Engineer: This site on an Imm8 family immunity protein from Wielerella bovis mixes exposed hydrophobic side chains with charges and loop backbone. How can a helical binder cover the greasy parts and still satisfy the polar ones?

The target is MLIPELKKISCLDYDLTEFPPEIRDNFCILLILKIGFAGKTNMDTFNVAVCSPKWLANHLEKPQSGRHMIIMQSFDFPELLILIRRILNHCQAETESLAIQKMTRYFAWELEDTSSLCYPYFYF

The starting binder is MSEEEKLVEEFGKTAFKIFEVRKKGEGDVEELERLFDRLEEIVKEAKKYRLQQSYGHLYLALLSKAKEGLTEEEAVRIARLLYKAYKNQ

Analyst: It begins with helix 2 against the target's strands and the start of helix 3 at target Asp13. All structures and outcomes here are computed, not measured. Each trial makes substitutions in the best binder so far and is compared with it.

Engineer: Any binding penalty from H57Y/K67W?

Analyst: Yes, a large predicted one. In helix 3, binder His57 hydrogen-bonded to target Cys28's backbone, and binder Lys67 to target Leu117 and Tyr121. The bulkier rings may not fit, but no reliable pose emerges.

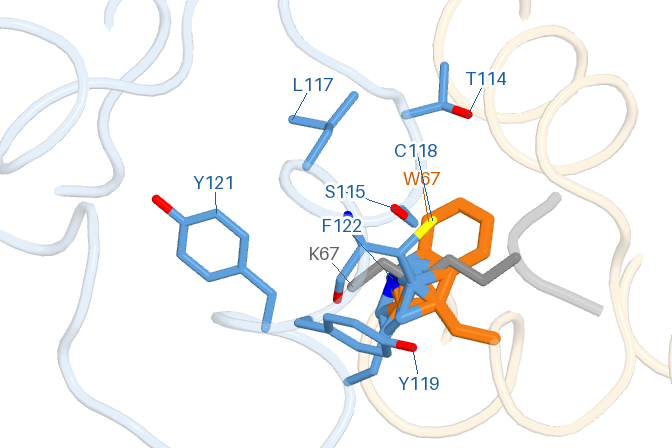
K67W near target Thr114, Leu117 and Tyr121, with the old side chain gray, the new orange and target residues blue. These views use one predicted model apiece and draw its polar contacts as dashes; the text counts only contacts that most of the models share.

Engineer: Does V29Y/Y55F leave affinity intact?

Analyst: Yes, predicted affinity is about the same. Binder Tyr29 keeps valine's packing on target Glu110 and Leu111, adding Asp44. Binder Phe55 keeps the backbone bond to target Asp13, so the hydroxyl seems dispensable. The starting design stays.

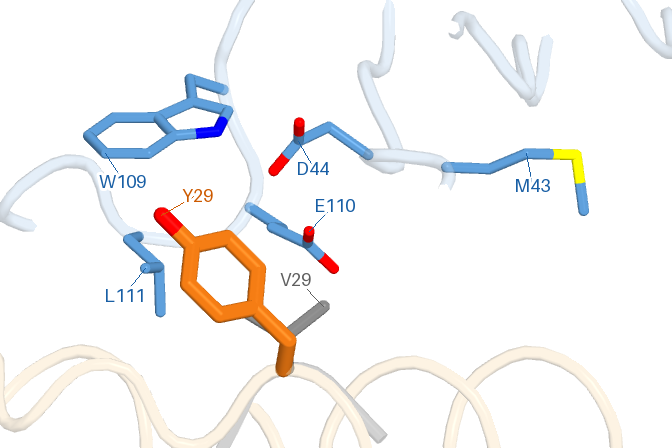
V29Y beside target Asp44, Glu110 and Leu111.

Engineer: Does the Y55A variant bind less well?

Analyst: Yes, in the prediction, and its placement is uncertain. Alanine could still bond to target Asp13 through its backbone, so side-chain bulk probably matters too.

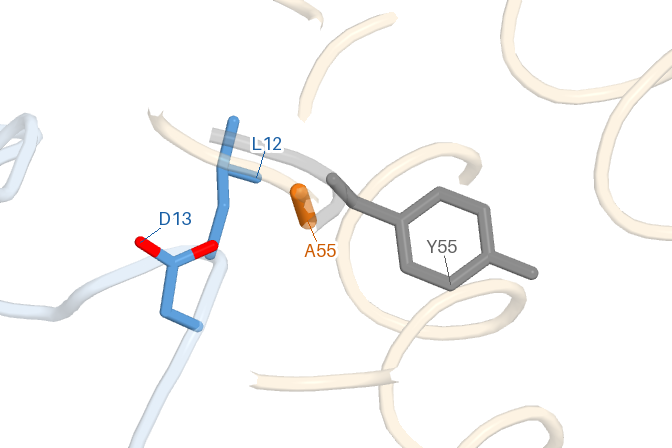
Y55A beside target Leu12 and Asp13.

Engineer: Is there a penalty for F19V/H57V?

Analyst: Yes, a heavy computed one, with no dependable pose. Binder Phe19 only grazed target Thr114, while valine at 57 cannot make histidine's hydrogen bond. Either substitution could be responsible.

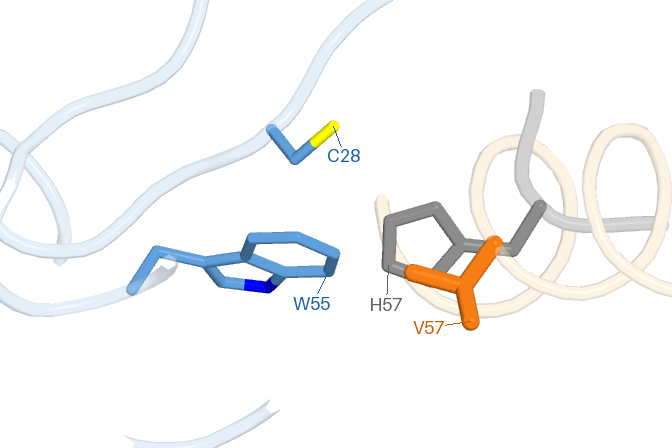
H57V near target Cys28 and Trp55.

Engineer: Does affinity survive D37N/Y55H?

Analyst: No, predicted affinity drops, and the pose is unresolved. Binder Asp37 loses the charge that paired with target Lys34, and position 55 becomes more polar; either might hurt.

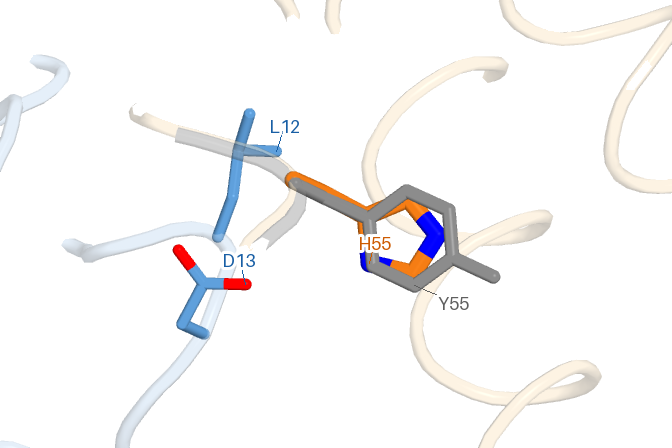
Y55H overlaid on the earlier pose, beside target Leu12 and Asp13.

Engineer: Does V29K/V43I bind less well?

Analyst: Yes, it is predicted to, with no trustworthy placement. These helix 2 valines rested against target Glu110 and Leu111, and against target Leu12, respectively. Longer replacements might disturb that fit.

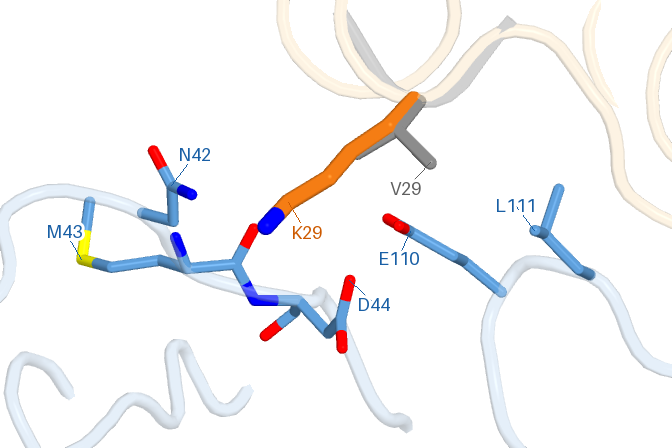
V29K overlaid on the earlier pose, near target Glu110 and Leu111.

Engineer: Any cost to F19Y/R22Y?

Analyst: Yes, a steep predicted cost. In helix 1, binder Arg22 hydrogen-bonded to target Glu110's backbone, which tyrosine may not reproduce. Without a firm pose, that remains conjecture.

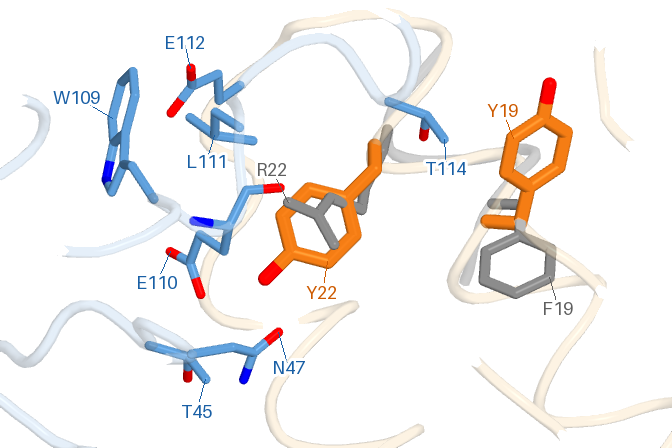
R22Y/F19Y overlaid on the earlier pose, near target Glu110 and Thr114.

Engineer: Does G56S preserve affinity?

Analyst: Predicted affinity actually increases. Binder Ser56 keeps glycine's backbone bond to target Asp13, adds hydrogen bonds to Asp13 and the Leu30 backbone, and nestles against target Ile29 and Leu30. A small hydroxyl apparently suits this polar niche. This becomes the best design so far.

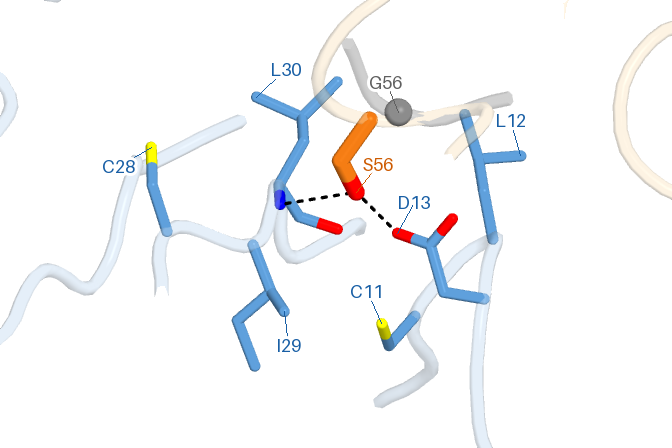
G56S among target Asp13, Ile29 and Leu30.

Engineer: Does V43A/Q53G bind less well than that?

Analyst: No, it is predicted to bind better, and both carry forward. Binder Ala43 only brushes target Leu12, and loop position 53 still just grazes target Asp13. The pose shifts: binder Arg22 trades backbone bonds for a salt bridge with target Glu110, and binder Glu33 meets target Met43. Smaller side chains may permit this reseating.

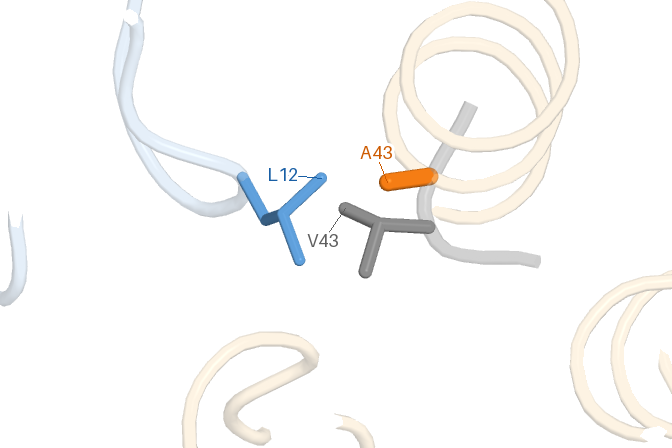
V43A beside target Leu12.

Engineer: Any penalty from E40H?

Analyst: Yes, a large one in the model, with no convincing pose. Binder Glu40, in helix 2, paired with target Lys8 and hydrogen-bonded to target Ser10. A rigid ring probably fits this spot poorly.

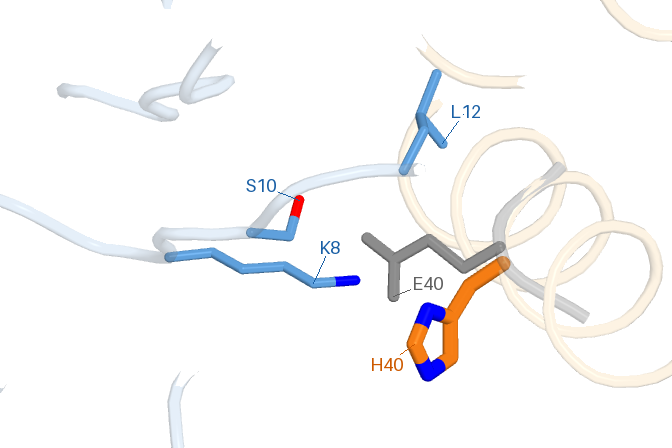
E40H overlaid on the earlier pose, near target Lys8 and Ser10.

Engineer: Does E40M leave affinity intact?

Analyst: No, computed affinity falls. Methionine lies against target Cys11, Leu12 and Ile32, but loses both polar contacts, and the binder shifts. Packing apparently cannot replace hydrogen bonding here.

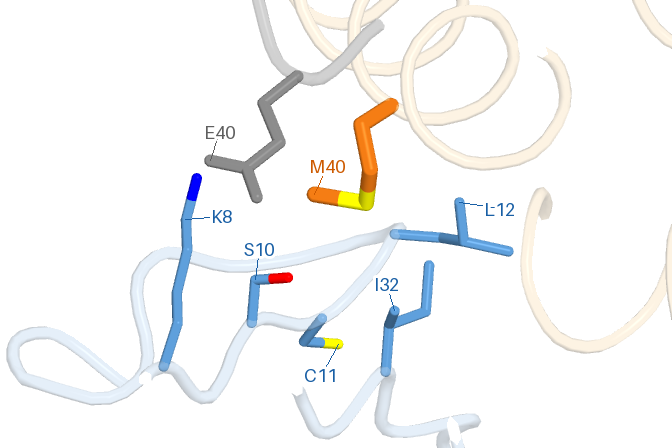
E40M among target Lys8, Ser10, Leu12 and Ile32.

Engineer: Does the Y55V variant bind less well?

Analyst: Yes, far less well by prediction. Valine keeps its backbone bond and touches target Leu12, but the pose moves and binder Ser54 loses its bond to target Asp13. A short, beta-branched residue may sit badly in this helix.

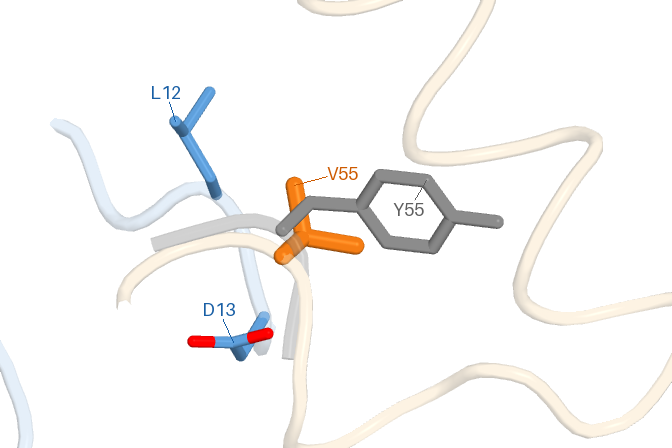
Y55V beside target Leu12 and Asp13.

Engineer: Is there a cost to E40K/K67P?

Analyst: Yes, a severe predicted one, with a shifted pose. Binder Lys40 still bonds to target Ser10 but cannot pair with target Lys8. Binder Pro67 forfeits lysine's bonds to the backbone of target Glu110 and Glu112, and may distort helix 3.

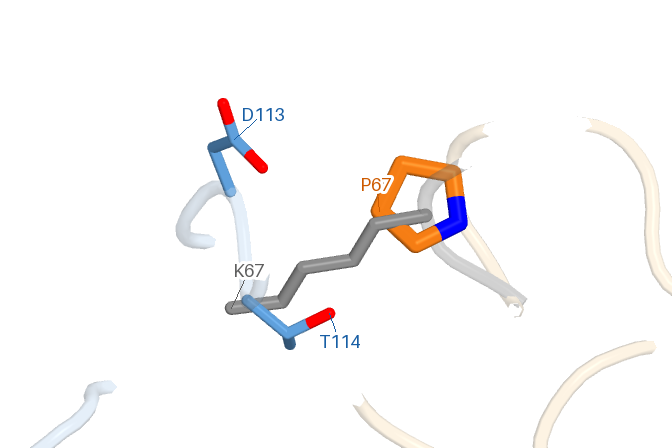
K67P near target Asp113 and Thr114, with the old binder overlaid on the new pose.

Engineer: Does affinity hold with F11W/E33F?

Analyst: No, modelled affinity drops sharply. Binder Phe11 lay against target Leu12, and binder Glu33 against target Met43. Larger rings could crowd either site, though no pose is secure enough to tell.

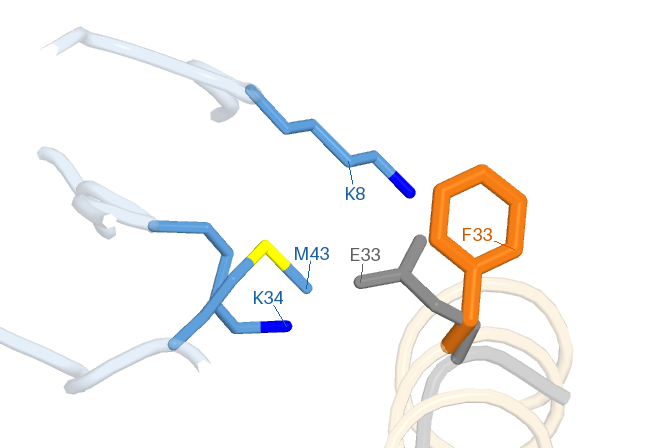
E33F overlaid on the earlier pose, near target Lys8, Lys34 and Met43.

Engineer: Does H57K/S64L bind less well?

Analyst: No, predicted binding improves, making this the best design so far. Binder position 57 moves from target Phe122 to Tyr123. Binder Ser64 had no stable partner, whereas leucine meets target Ser116, Tyr119 and Phe124. Covering that aromatic patch plausibly helps, though neither substitution is tested alone.

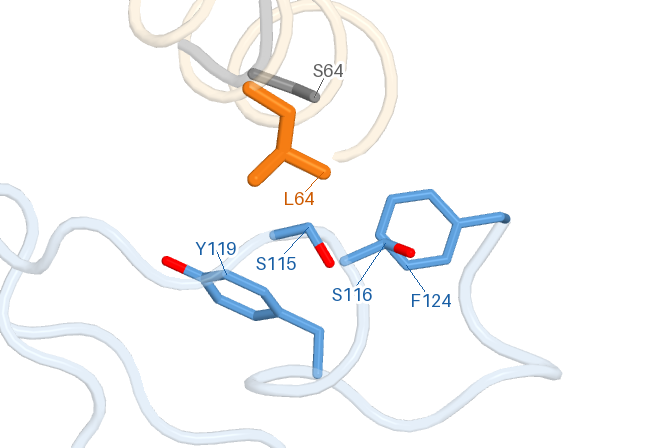
S64L against target Ser116, Tyr119 and Phe124.

Engineer: Any penalty from R22E/S56G?

Analyst: Yes, a large computed one, and the placement becomes unreliable. Binder Glu22 would put an acid where arginine paired with target Glu110, and binder Gly56 lacks the hydroxyl for target Asp13. Both likely contribute.

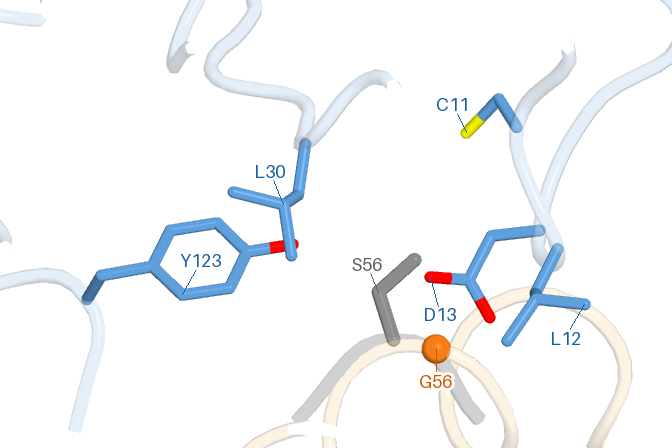
S56G overlaid on the earlier pose, near target Asp13, Leu30 and Tyr123.

Engineer: Does E40Q leave affinity intact?

Analyst: Yes, predicted affinity is about level, so binder Glu40 stays. Glutamine hydrogen-bonds to target Cys11's backbone and touches Leu12, while binder Glu33 takes over the salt bridge with target Lys8. A flexible hydrogen-bond acceptor may matter more here than charge.

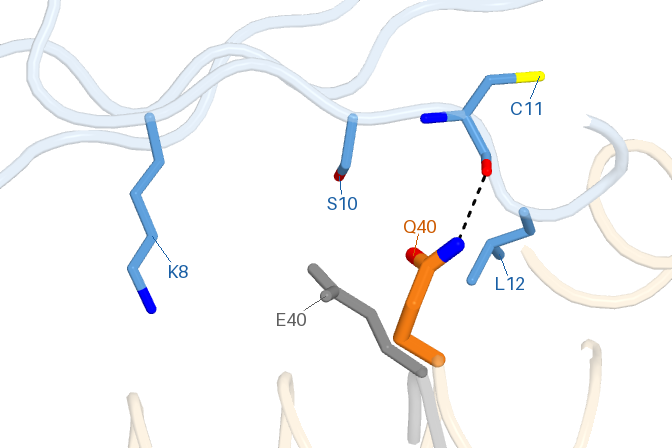
E40Q near target Lys8, Cys11 and Leu12.

Engineer: Does K47R/Y55L bind less well?

Analyst: No, it is predicted to bind better, and both are kept. Binder Lys47 bonded to target Asp13's backbone; arginine, with more donors, reaches the backbone of target Cys11, Leu12 and Tyr14. Binder Leu55 keeps its backbone bond and packs against target Leu12. Valine touched Leu12 too, so that contact alone cannot explain the gain.

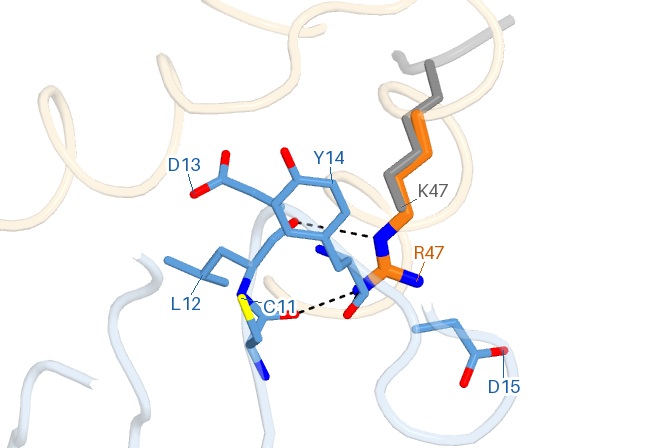
K47R beside target Cys11, Leu12, Asp13 and Tyr14.

Engineer: Which design is best overall?

Analyst: That one, carrying V43A/K47R/Q53G/Y55L/G56S/H57K/S64L. It is predicted to bind far better than the start, with a confidently modelled interface.

Its sequence is MSEEEKLVEEFGKTAFKIFEVRKKGEGDVEELERLFDRLEEIAKEARKYRLQGSLSKLYLALLLKAKEGLTEEEAVRIARLLYKAYKNQ

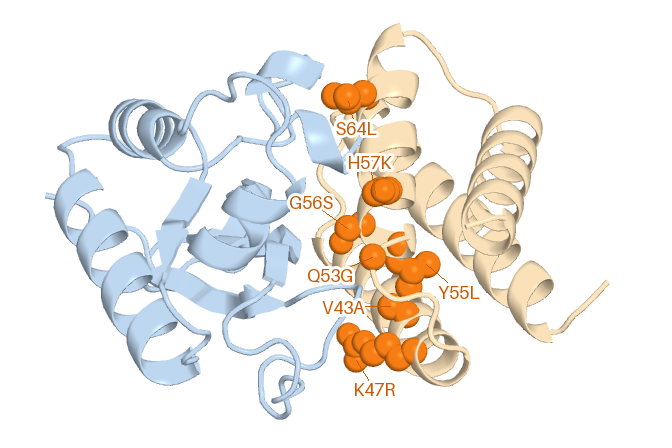
The final complex, with the target pale blue, the binder pale orange and side chains that differ from the start as orange spheres.

Engineer: What does this target want from a binder?

Analyst: The predictions favor hydrogen bonds to the target loop from Cys11 to Tyr14, supplied by binder Arg47, Ser56 and the backbone at 53, 55 and 56. Around target Leu12, they favor binder Phe11, Leu39, a small residue at 43 and a sizeable hydrophobic one at 55, with the gains at 43, 47 and 55 seen only in pairs.

Binder Leu60, Leu64 and Lys57 cover the aromatic patch of target Tyr119, Tyr123 and Phe124. Binder Arg22 complements target Glu110, binder Asp37 and Glu40 pair with target Lys8, and glutamine also serves at 40.

They disfavor alanine or valine at binder position 55, and histidine or methionine at 40. On weaker evidence from paired substitutions, they also argue against reversing the charge at 22 or 40, or placing tryptophan or proline at 67.